# Substitutions in a minibinder against SoxZ

The target was the sulphur oxidation protein SoxZ domain-containing protein from Gammaproteobacteria.

Target sequence: MRAQPGWEDRLGEVIGGRFVRGDFSRLRLQVSHPMDNGLVGGIPEFFLNQAELRAADGQVLAALELYPAVAENPSLSLEVKGEQDTRLWLRDNNGNEFEAAL

Starting binder: GHLLKINIPYAIKGEYYLARIIVRNDENDPGKLIVDAYLYKSWFDDDEDDFIPADEPVFSMSKTVPADSQDAVDAAIAEAMRKFYDIYLELLQ

Modelled complex:
Amino acid sequence: MRAQPGWEDRLGEVIGGRFVRGDFSRLRLQVSHPMDNGLVGGIPEFFLNQAELRAADGQVLAALELYPAVAENPSLSLEVKGEQDTRLWLRDNNGNEFEAAL
Amino acid sequence: GHLLKINIPYAIKGEYYLARIIVRNDENDPGKLIVDAYLYKSWFDDDEDDFIPADEPVFSMSKTVPADSQDAVDAAIAEAMRKFYDIYLELLQ
């Protein structure tokens, strides 16, 4: 793991849960990550750049390319039709990987 | 109805936006899916503990893809995500 200064202890903490509502499984989670866009002097780009929503069996239900426009400590919301267990996998541009089982 | 909905918060010059992607069945063609993508101005609502989009998006697009191709769905999502980033860069100027 290659954390930026000041983030060594909290990077990649994931808080959230899965909620079933009607015909859908909804995932709401927040990932601790600075999402630095490289536009502040002396602070390089450091952002989540990939996400995969995976079924319990590992099937990729959605693959996302993320950009530094995403907010700091992003609160993501995903809905999938049906009652199913899902996982969210994330990676940043420094090679750190994060996963939430919900 | 939809099969998948994704909400991702953006922060642009101190303002929040919500990037939303919806994958749904094409009502007129059972062999197809429609990928809708929207970018809204947005606000975090403490009572809802969630971002609330404005009534009208500042950008929208739609793409029809084969229902039996995950690669095509992923490519449509990737196209939408790139468009959102292009708009982000324009708003930064």

All structures and binding effects here were computed, so experiments might show something different.

## I8V, D49S and Y85F

The starting binder served as the first template. Its I8 lay against target V70 and L76, its D49 formed a salt bridge with target R28, and its Y85 rested on target Y67 and P68. With I8V, D49S and Y85F in place, the binder was predicted to underperform the template.

V8 and F85 kept those partners, and F85 added target A69. S49 retained a backbone hydrogen bond to R28 but lost the salt bridge. The missing charge or the smaller valine may have contributed.

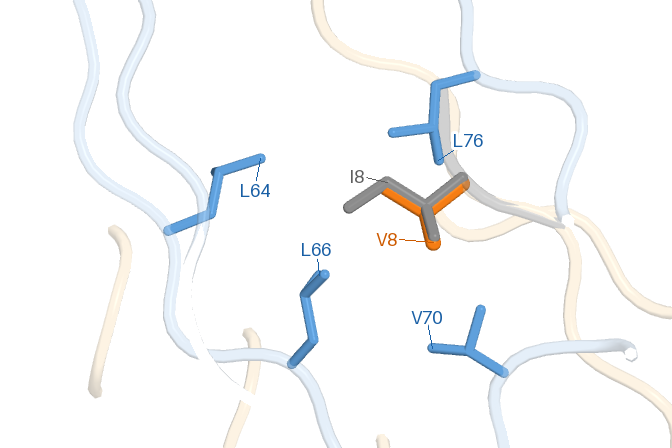
I8V near target L64, L66, V70 and L76, with the old side chain gray, the new one orange and target residues blue. These views use one predicted model apiece and draw its polar contacts as dashes; some don't hold up in repeat predictions, and the text doesn't count them.

## K5E, P9I and D74V

On the binder's first strand, K5 paired backbones with target E79, and P9 touched target A71, P74 and S75. In its helix, D74 hydrogen-bonded to the backbone of target A63. Introducing K5E, P9I and D74V brought a decline in predicted binding.

I9 gained a backbone bond to S75 but left P74, and V74 found no stable partner. E5 placed a negative charge beside E79, making repulsion a plausible cause.

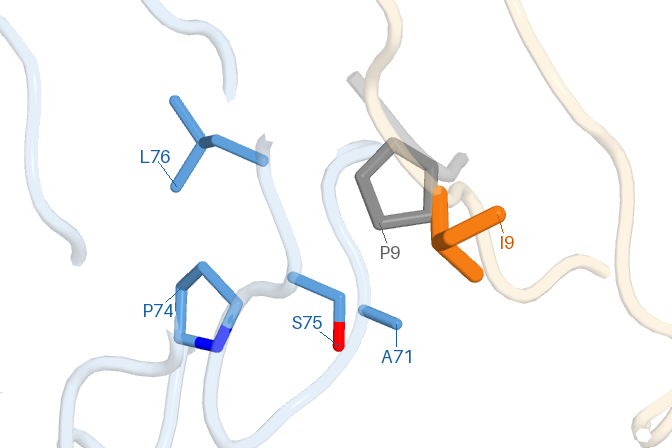
P9I beside target A71, P74, S75 and L76.

## N7G, A11D and D74F

Binder strand residues N7 and A11 paired with the backbones of target S77 and A69, respectively, while D74 bonded to target A63. The binder was changed by N7G, A11D and D74F. What followed was enhanced binding in the model, and this mutant became the template.

G7 and D11 preserved the pairing, while F74 spread across target V60, L61, A62 and A63. An aromatic ring probably suited this nonpolar stretch better than a carboxylate, although its effect was not isolated.

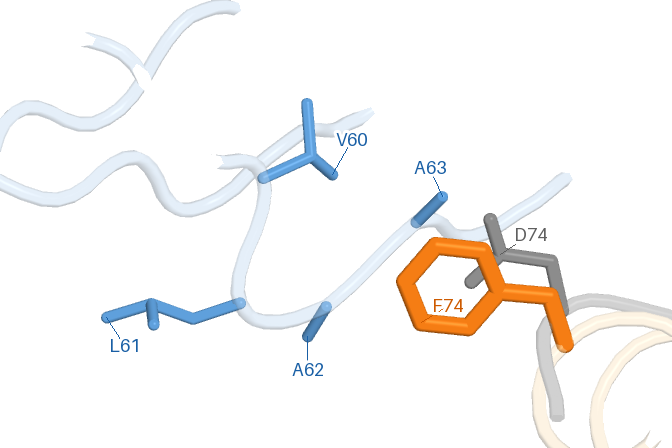
D74F beside target V60, L61, A62 and A63.

## F51Y and F74L

F51, on the binder's fourth strand, only grazed target S75, whereas F74 covered target V60 through A63. Versus the template, the F51Y and F74L mutant was predicted to be the weaker binder.

Y51 made no lasting contact, and L74 reached only V60 and A62. Leucine may have been too small for the patch, though binder Y88 also lost its hydrogen bond to target N37.

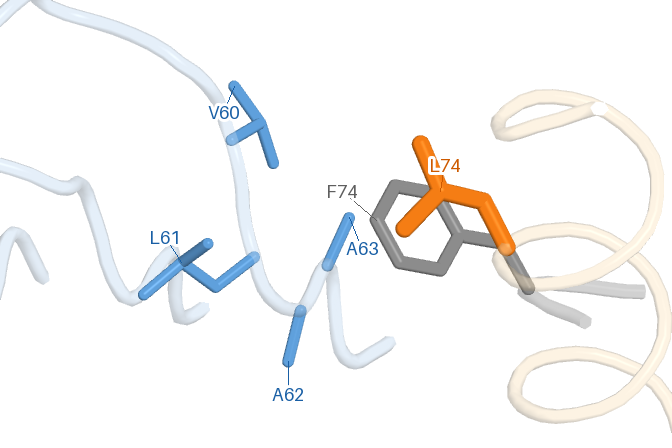
F74L with target V60 through A63.

## K5E and R82N

Binder K5 lay against target E79, and helix residue R82 brushed target Y67. With K5E and R82N, the modelled binder gripped the target far worse.

N82 gained a hydrogen bond to Y67, and E5 kept its backbone pairing. That pairing, however, held the new glutamate near E79, where repulsion probably outweighed any gain.

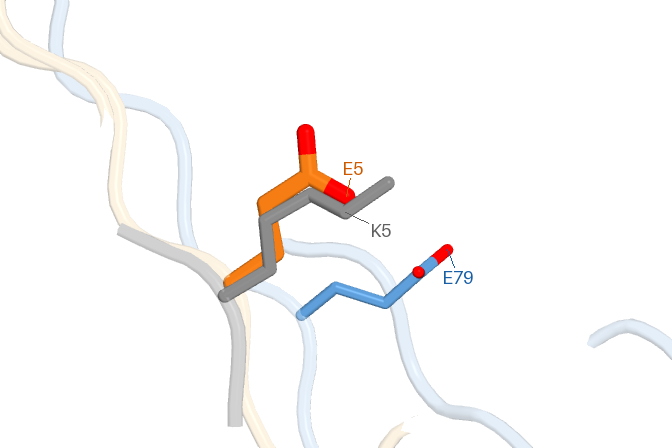
K5E next to target E79.

## Y85F and Y88H

In the binder's helix, Y85 contacted target Y67 and P68, while Y88 touched target A69 and hydrogen-bonded to target N37. In the Y85F and Y88H mutant, predicted recognition of the target was poorer.

Both new rings kept the packing, but H88 lacked the N37 bond, and binder Y16 lost touch with target A71. The shorter histidine possibly could not reach where the tyrosine hydroxyl had.

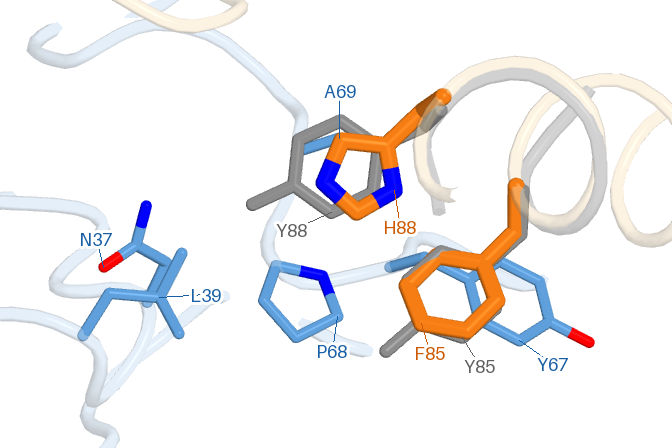
Y85F and Y88H among target N37, L39, Y67, P68 and A69.

## D11T, I77L and Y85V

Binder D11 met target A69 and A71, helix residue I77 skimmed target A63 and L64, and Y85 covered target Y67 and P68. With D11T, I77L and Y85V in place, the binder fell short of the template in the predictions.

T11 kept the same contacts, and L77 remained marginal. V85 lost P68, and binder Y88 lost its bond to target N37, suggesting a looser fit at this end of the helix.

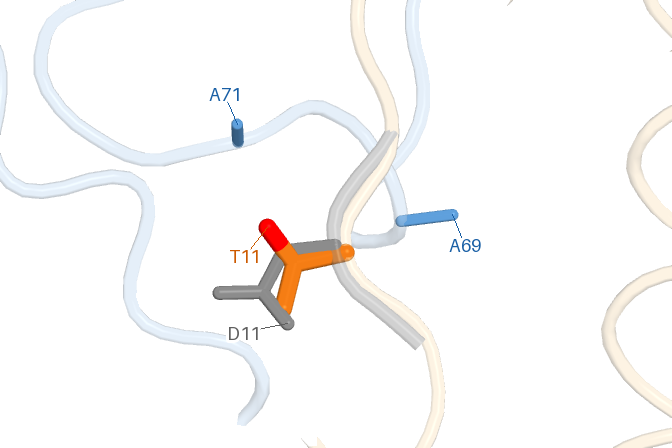
D11T beside target A69 and A71.

## Y10L and Q70D

Binder strand residue Y10 sat against target A69 and V70, and helix residue Q70 bonded to the backbone of target V60. Introducing Y10L and Q70D improved computed binding, and both were carried into the template.

L10 kept the tyrosine's partners, while D70 gave up the bond and merely brushed target Q59. Binder I8 and M81 newly reached target L64 and Y67, respectively. Better nonpolar packing may explain the gain, but neither substitution was tested alone.

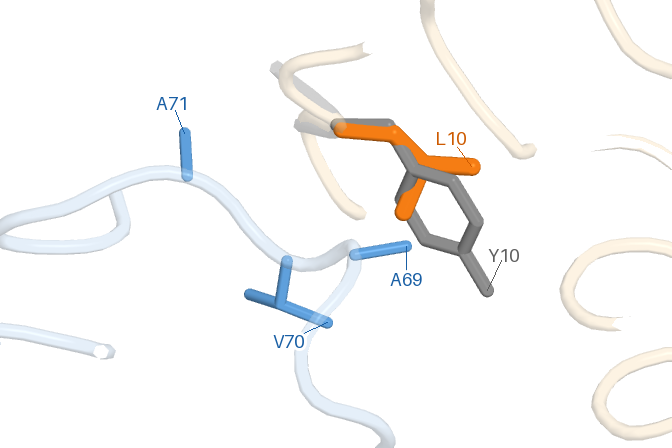
Y10L beside target A69, V70 and A71.

## D49W, F51H and M81I

Binder D49 made a backbone hydrogen bond to target R28, F51 grazed target S75, and helix residue M81 touched target Y67. After the change to D49W, F51H and M81I, predicted binding was severely impaired.

W49 traded the bond for packing against target I15, G16, R28, L29 and Q30. H51 stayed peripheral, and I81 added target L64. Meanwhile, binder I8 lost target L64 and L76, so the new contacts may have come at the first strand's expense.

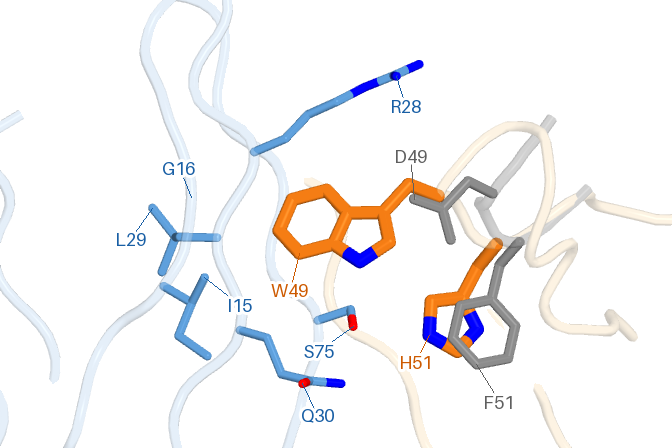
D49W and F51H with target I15, G16, R28, L29, Q30 and S75.

## K5E, P9I and Y85E

Binder K5 faced target E79, P9 touched target A71, P74 and S75, and Y85 lay on target Y67 and P68. Compared with the template, the K5E, P9I and Y85E mutant was expected to bind more weakly.

I9 again added a backbone bond to S75, but E5 put like charges together and E85 lost P68. Either glutamate could have been responsible.

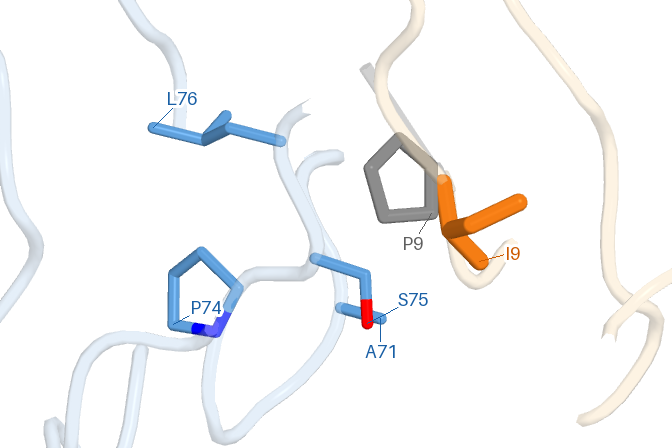
P9I with target A71, P74, S75 and L76.

## D11V and R82K

Binder D11 paired with target A69 and touched target A71, while R82 scarcely reached target Y67. With D11V and R82K, the binder was predicted to grip about as well as before, and the template was retained.

Both new residues reproduced the old contacts, although binder Y16 lost target A71 and binder Y88 lost target N37. Position 11 probably worked mainly through its backbone, and lysine preserved the charge at 82.

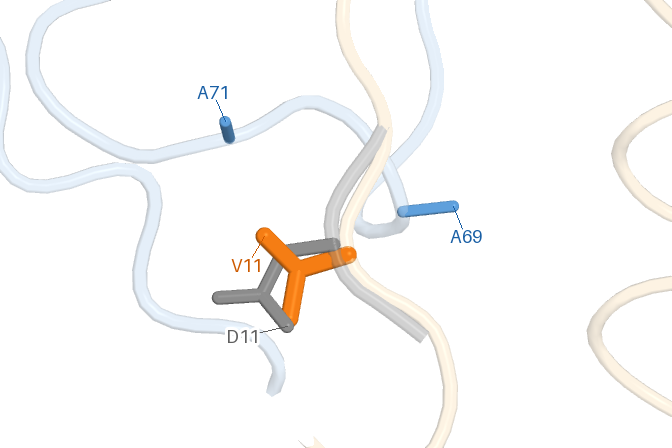
D11V near target A69 and A71.

## P9I, D49Y and I77F

Binder P9 contacted target A71, P74 and S75, D49 bonded to target R28, and I77 only skimmed target A63 and L64. In the P9I, D49Y and I77F mutant, modelled recognition was better, making it the template.

Y49 kept the backbone bond to R28, and F77 settled against target A62 and L64. I9 added backbone pairing with S75, consistent with isoleucine having the amide hydrogen that proline lacks. Fuller pairing and packing may both have helped, though P9I had also appeared in less favored mutants alongside K5E.

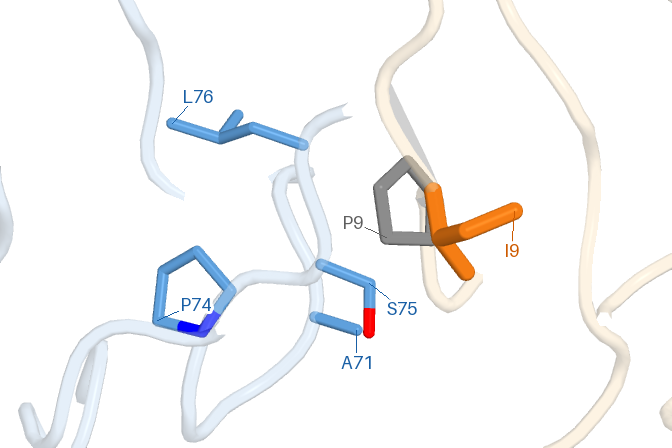
P9I alongside target A71, P74, S75 and L76.

## I8F, F51M and Y88E

Binder I8 nestled against target V70 and L76, F51 brushed target S75, and Y88 engaged target N37 and A69. With I8F, F51M and Y88E in place, the binder was predicted to fall far below the template.

F8 kept its partners, M51 had no stable contact, and E88 lost N37. Binder I9 also separated from target S75, and Y49 lost its bond to target R28. The bulkier F8 may have displaced the strand, compounding the loss at 88.

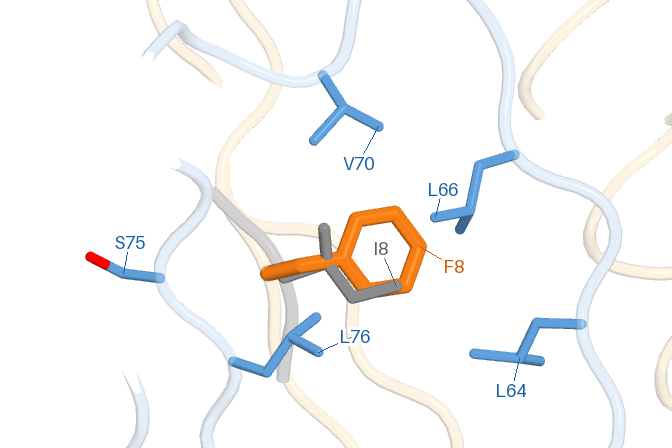
I8F among target L64, L66, V70, S75 and L76.

## K5H and I6Q

Binder K5 paired with target E79, and its neighbor I6 lay against target L64 and L78. Introducing K5H and I6Q produced a steep decline in predicted binding.

H5 gained a hydrogen bond to E79, and Q6 stayed against the leucines. However, binder H2 lost target F24 and E79, and binder L3 no longer paired with target K81. A polar amide in a hydrophobic site may have loosened the start of the strand.

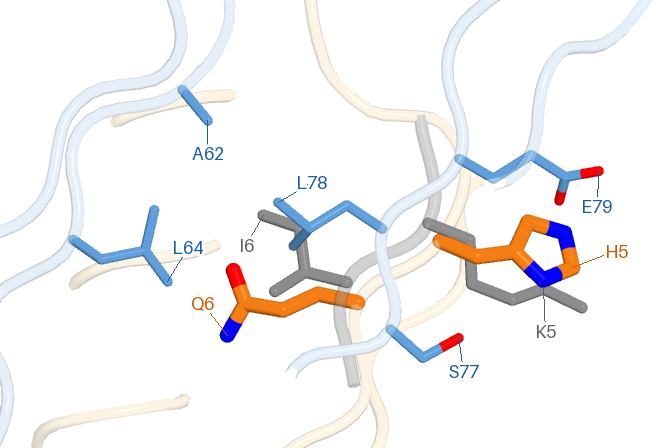
K5H and I6Q near target A62, L64, S77, L78 and E79.

## H2E, D50T and Y88I

Binder loop residue H2 touched target F24 and bonded to target E79. Binder D50, on the fourth strand, formed a salt bridge with target R28, and Y88 bonded to target N37. The change to H2E, D50T and Y88I greatly impaired computed binding.

The binder could not be placed reliably, so no new contacts could explain the result. Repulsion from E79 and lost polar interactions remained only possibilities.

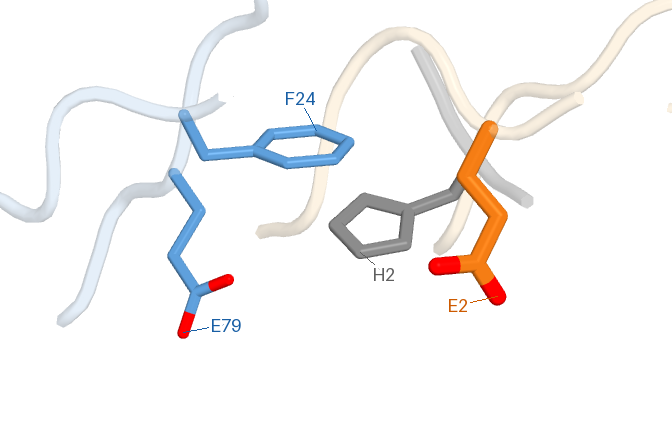
H2E with target F24 and E79.

## Y49S and F74L

Binder Y49 made a backbone bond to target R28, and F74 spanned target V60 through A63. Versus the template, the Y49S and F74L mutant was a much weaker binder in the predictions.

S49 kept its bond, but L74 again missed L61 and A63. Binder M81, Y85 and Y88 lost target L66, P68 and N37, respectively. This suggested that F74 helped seat the helix, though F74L was never tested alone.

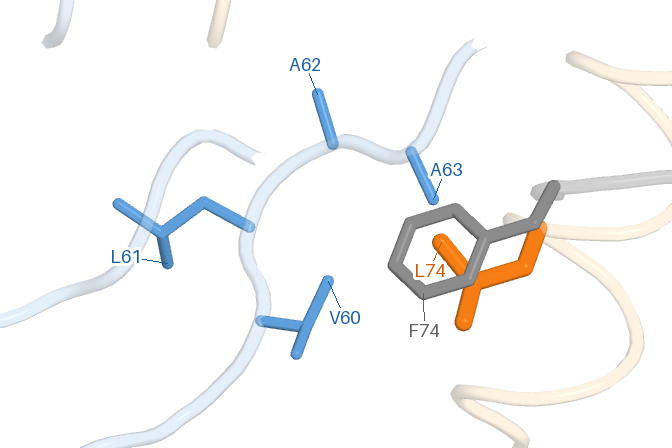
F74L beside target V60, L61, A62 and A63.

## The resulting design

The best design carried N7G, P9I, Y10L, A11D, D49Y, Q70D, D74F and I77F. It was predicted to bind far better than the starting binder, with a confidently modelled interface.

Final sequence: GHLLKIGIILDIKGEYYLARIIVRNDENDPGKLIVDAYLYKSWFDDDEYDFIPADEPVFSMSKTVPADSDDAVFAAFAEAMRKFYDIYLELLQ

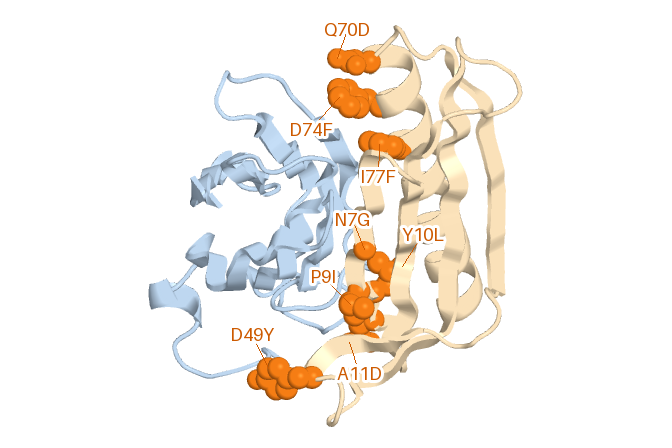
The final complex, with the target pale blue, the binder pale orange and side chains that differ from the start as orange spheres.

## What the predictions favored

The predictions favored a binder whose first strand paired with the target backbone at K81, E79, S77, S75, A71 and A69. Aliphatic side chains suited binder positions 6, 8, 9 and 10, with I6 and I8 meeting target L64, L78, V70 and L76. Binder positions 7 and 11 seemed to act chiefly through their backbones, while lysine suited position 5, opposite target E79.

Along the binder's helix, aromatic residues were preferred: F74 and F77 over target V60 through L64, Y85 on target Y67 and P68, and Y88 reaching target N37. The best design also retained H2 against target F24 and E79, and D50 against target R28.

Because substitutions came in groups, the warnings remained inferences. The predictions disfavored an acid facing target E79, a polar residue at binder position 6, a smaller or larger replacement for I8, and smaller side chains in place of F74, Y85 or Y88.